Interviewer: A proline, the second of a back-to-back pair in a loop just past a helix, marks this site on a PaaI family thioesterase from Planctomycetota. The binder is an antibody Fv.

The target sequence is: MTAESTPNNPPPQRDWAQNRFATLLHLPPLEMRDGGARMEFVVEEIHLRPGGVVHGGVFATVLDTVTGYVGYIVGPPNHEVLTMQLNVNMTSTAKLGDRLIATAKALHSGRRTAVVHGELRRDDGKLLATGSATLFYVKGEISS

The starting design is: VH: EVQLVESGGGLVKPGGSLKLSCAASGFDFDFWDLSWVRQTPEKRLEWVAMINDDGSKTYYPDSVKGRFTISRDNAKNTLYLQMSSLRSEDTAMYYCARIRRLYALDYWGQGTLVTVSA VL: DIQMTQSPASQSASLGESVTITCLASQTVNNQLAWYQQKPGKSPQLLIYAASFLKDGVPSRFSGSGSGTKFSFKISSLQAEDFVSYYCQQFGNNHLTFGGGTKLEIK

How should we read the outcomes?

Designer: Every structure and every change in binding here is computed, with nothing measured. HC and LC mark the antibody's heavy and light chains, and residues without a prefix belong to the target. Numbering runs sequentially along each chain and follows no antibody scheme.

Interviewer: What does LC G92S do?

Designer: It ranks about level with the starting design, which remains the parent sequence. The glycine in CDR-L3 only grazes N9, and the serine finds no lasting partner for its hydroxyl.

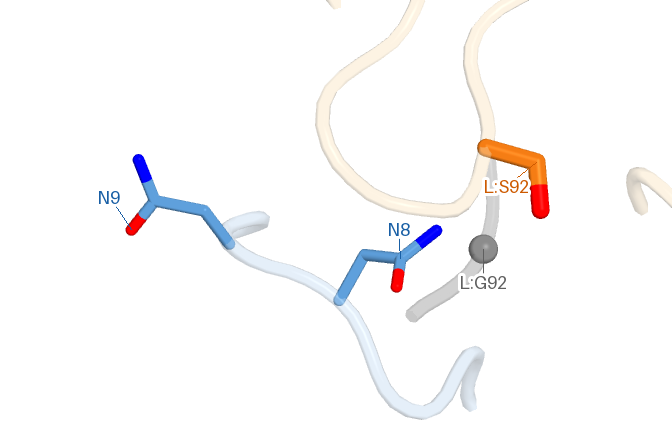
LC G92S near N8 and N9, with the old side chain gray, the new one orange and target residues blue. The close-ups each come from a single predicted structure, whose polar contacts are dashed; only those that persist from model to model count as bonds in the text.

Interviewer: And HC I99V, in CDR-H3?

Designer: The ranking hardly moves, so the parent sequence stays. Isoleucine and valine both just brush P77, which suggests the extra carbon contributes little.

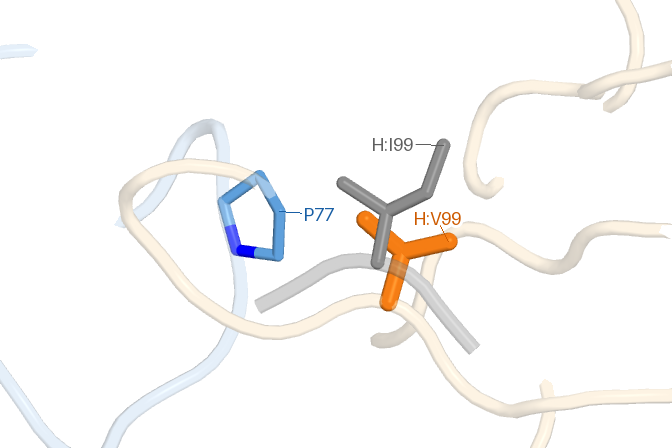
HC I99V beside P77.

Interviewer: What about HC F31I + HC R101G?

Designer: That variant ties with the parent sequence and is not kept. In CDR-H1, isoleucine touches P76, H79 and R112, as phenylalanine does. In CDR-H3, glycine keeps a backbone hydrogen bond with G75 but gives up the arginine's packing against Y72, I73 and P77 and its bonds to the P76 and H79 backbone. The antibody shifts, and HC D30 gains a salt bridge with R112, so gains may be masking losses.

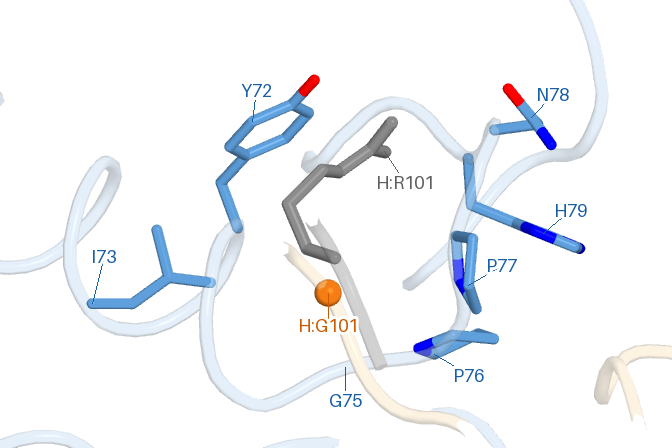
HC R101G with the target stretch from Y72 to H79.

Interviewer: How does HC R100K + LC S52G fare?

Designer: It ranks much the same, and neither substitution is retained. The CDR-H3 arginine rests against V74, while lysine holds no steady contact. In CDR-L2, a serine that skims M32 becomes a glycine whose backbone bonds to that of G35. As the pose moves, HC W32 trades G75 and P76 for P77. The two substitutions' effects cannot be separated.

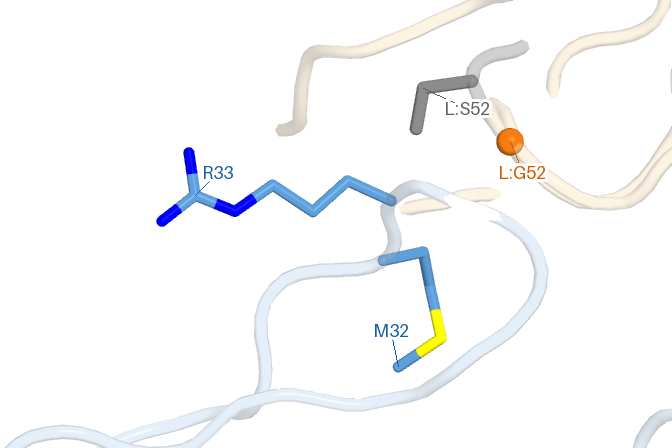
LC S52G near M32 and R33.

Interviewer: What happens with HC W32F + HC R101P?

Designer: It ranks far worse and is dropped. In the parent sequence, the CDR-H1 tryptophan lies against G75 and P76, and the arginine bonds to that same loop's backbone. The variant has no reliable predicted placement, so there are no new contacts to read. Proline lacks a backbone NH and could distort CDR-H3, but neither substitution can be blamed alone.

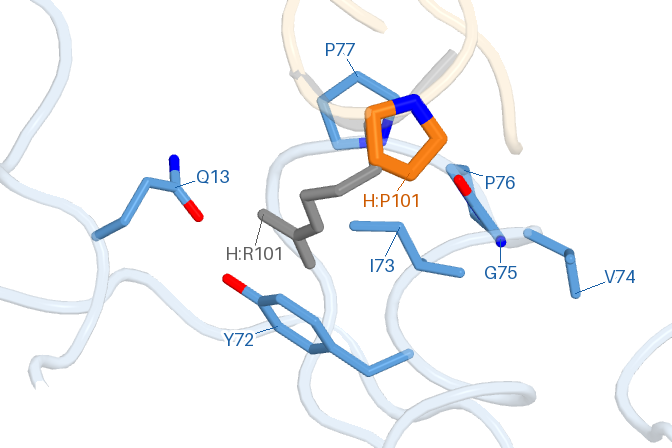
HC R101P, laid onto the parent sequence's pose, with Q13 and Y72 through P77.

Interviewer: And HC F31I + HC W32F?

Designer: There is no real change in rank, and the parent sequence stands. In a shifted pose, isoleucine meets R111 instead of P76, H79 and R112, while the smaller ring at HC 32 meets P77 instead of G75 and P76. Since phenylalanine is tolerated here, proline looks the likelier culprit in the previous variant.

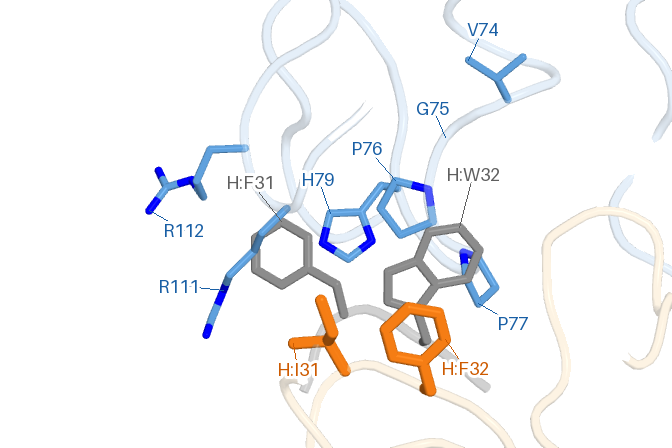
HC F31I + HC W32F with V74 through P77, H79, R111 and R112.

Interviewer: What does HC F31I do alone?

Designer: It ranks better and becomes the parent sequence. Isoleucine keeps P76 and H79 and exchanges R112 for R111. The antibody resettles, adding a salt bridge from HC D30 to R111 and contact between HC W32 and P77, though CDR-H3 loses some contacts. A compact, branched side chain may fit this spot more easily than a ring. By inference, HC R101G and HC W32F each cancel that benefit in the earlier pairs.

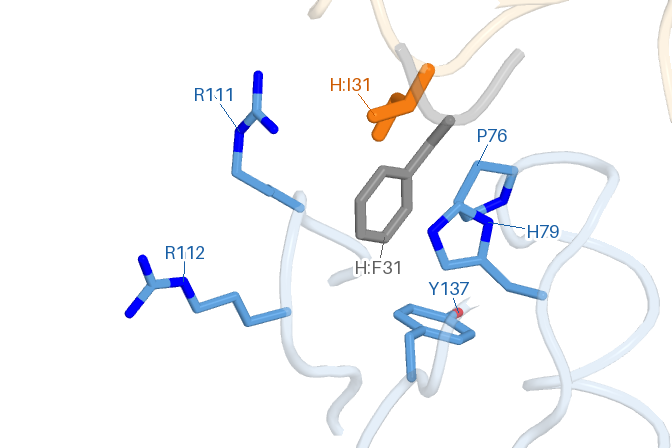
HC F31I among P76, H79, R111, R112 and Y137.

Interviewer: What comes of HC R101K + LC N31Y?

Designer: The pair ranks better, and both are carried forward. Lysine preserves the arginine's hydrogen bonds to the backbone of Y72, P76 and H79, where carbonyl oxygens suit a positively charged donor. It loses another bond to Y72 but extends its packing from Y72 and I73 to P76 and P77. In CDR-L1, an asparagine with no stable partner becomes a tyrosine lying against M32, and aromatic rings pair well with methionine. The pose also shifts, and either substitution could account for the gain.

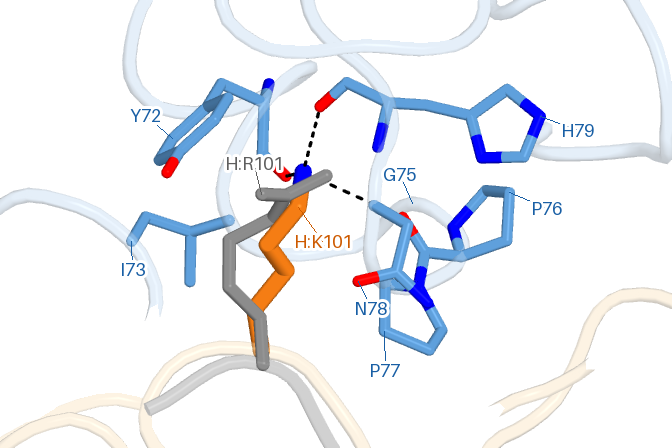
HC R101K with Y72, I73 and G75 through H79.

Interviewer: How about HC Y103L?

Designer: This variant ranks worse, so tyrosine stays. The CDR-H3 tyrosine only grazes P10, and leucine only grazes T6, so direct contacts explain little. The cost may come from a change of pose, which separates LC Y31 from M32 and LC S52 from R33, and breaks the bond from HC R100 to the V74 backbone.

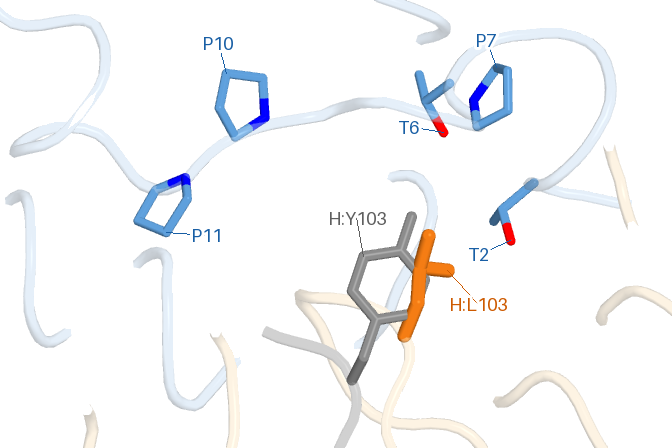
HC Y103L near T6, P7, P10 and P11.

Interviewer: And LC N30Y, in CDR-L1?

Designer: It ranks better and joins the parent sequence. Asparagine's hydrogen bond to Q13 gives way to tyrosine packing against P11 and R14. A proline ring and an arginine's long side chain both offer good surfaces for an aromatic ring, which plausibly outweighs the lost bond. HC Y103 also engages P7 and the N8 backbone, and the HC I31 backbone bonds to N78.

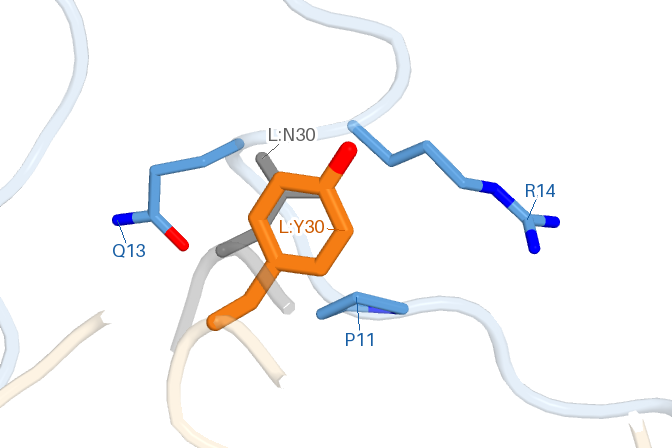
LC N30Y with P11, Q13 and R14.

Interviewer: What about HC N52S?

Designer: The rank is essentially unchanged, and asparagine stays. It has no persistent target contact from its place in CDR-H2, and serine merely brushes N8. HC R100 loses its bond to the V74 backbone at no evident cost.

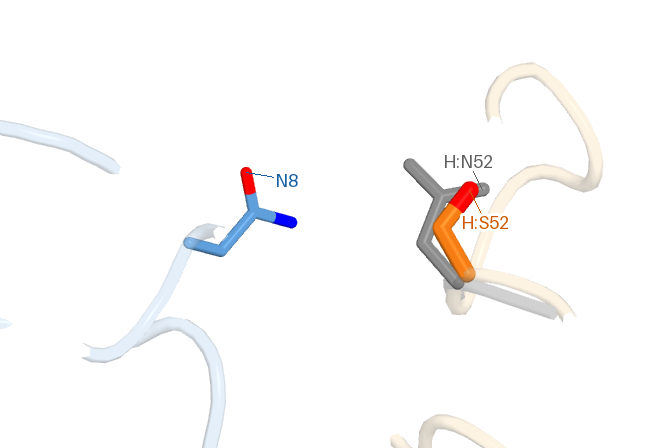
HC N52S beside N8.

Interviewer: How does LC Y31R compare?

Designer: It ranks far worse and is set aside. In the current parent sequence, the tyrosine lies across Q13, E31 and M32 and hydrogen bonds to the M32 backbone. Arginine touches and bonds to Q13 only, with no salt bridge to E31 despite its charge. The antibody shifts, and HC I31 and HC D53 lose contacts with N78. The ring seems to help hold the whole pose.

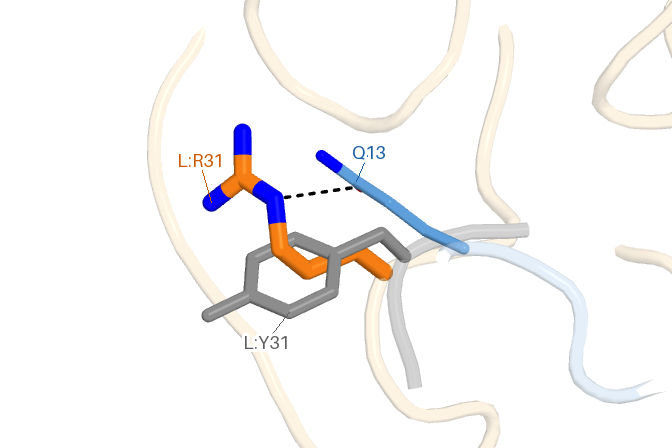
LC Y31R with Q13, the old binder laid onto the new pose.

Interviewer: And LC Y31K + LC S52T?

Designer: Far worse is how this pair ranks too, so neither is kept. Lysine retains none of the tyrosine's contacts. The serine nestles against R33 and D34 and bonds to the backbone of D34 and G35, whereas threonine scarcely reaches M32 in the altered pose. Its extra methyl might crowd that turn, but the arginine variant suggests that losing the tyrosine could be enough.

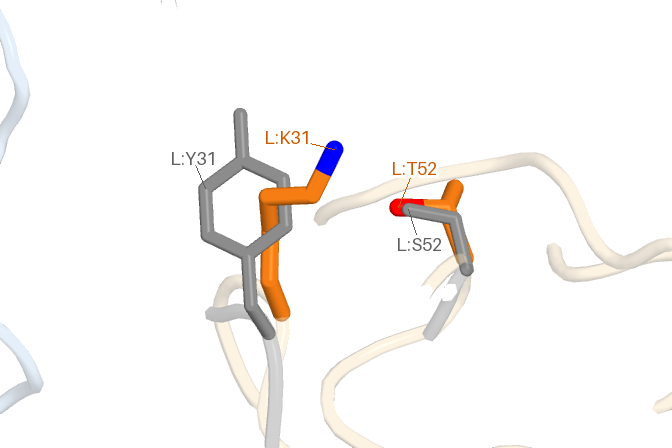
LC Y31K + LC S52T, the old binder laid onto the new pose, with no target residue close enough to draw.

Interviewer: What does LC F91Y do?

Designer: It ranks worse, leaving the parent sequence as it is. The CDR-L3 phenylalanine sits against P7, a contact tyrosine fails to hold. Perhaps the added hydroxyl fits poorly there. Hydrogen bonds from HC Y103 to the N8 backbone and from LC Y31 to the M32 backbone also disappear.

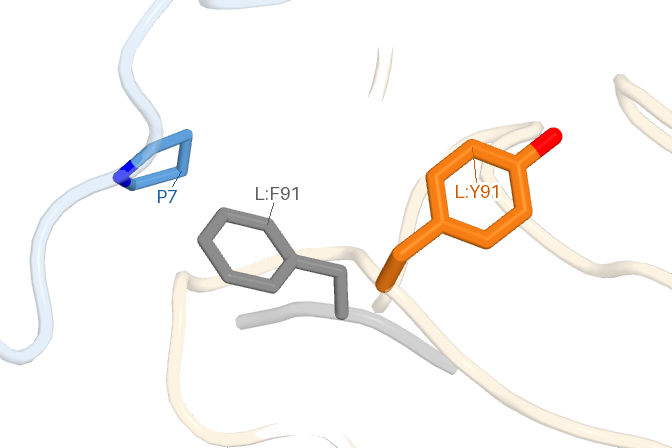
LC F91Y beside P7.

Interviewer: Which design is best overall?

Designer: The one carrying HC F31I + HC R101K + LC N30Y + LC N31Y. It ranks far better than the start, and its interface is confidently predicted.

Its sequence is: VH: EVQLVESGGGLVKPGGSLKLSCAASGFDFDIWDLSWVRQTPEKRLEWVAMINDDGSKTYYPDSVKGRFTISRDNAKNTLYLQMSSLRSEDTAMYYCARIRKLYALDYWGQGTLVTVSA VL: DIQMTQSPASQSASLGESVTITCLASQTVYYQLAWYQQKPGKSPQLLIYAASFLKDGVPSRFSGSGSGTKFSFKISSLQAEDFVSYYCQQFGNNHLTFGGGTKLEIK

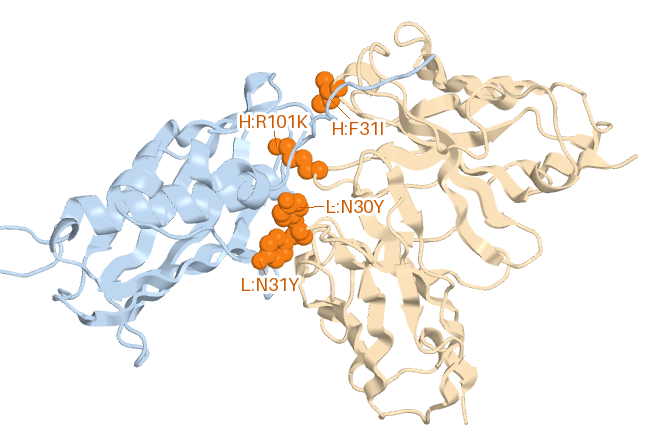
The final complex, with the target pale blue, the binder pale orange and side chains that differ from the start as orange spheres.

Interviewer: So what does this target want from a binder?

Designer: Around the P76 and P77 loop, the predictions favor a compact hydrophobic residue at HC 31, tryptophan at HC 32, and a long, positively charged donor at HC 101 that reaches the target's backbone. They favor tyrosine at LC 30, against P11 and R14, and at LC 31, across Q13, E31 and M32. Near P7 they prefer phenylalanine at LC 91 and tyrosine at HC 103. Serine at LC 52 fits the turn at D34 and G35, though no variant isolates its contribution.

They disfavor arginine or lysine at LC 31, tyrosine at LC 91, leucine at HC 103 and probably proline at HC 101. Overall, predicted binding is best when rings cover the target's prolines and M32 while hydrogen bonds secure its exposed backbone.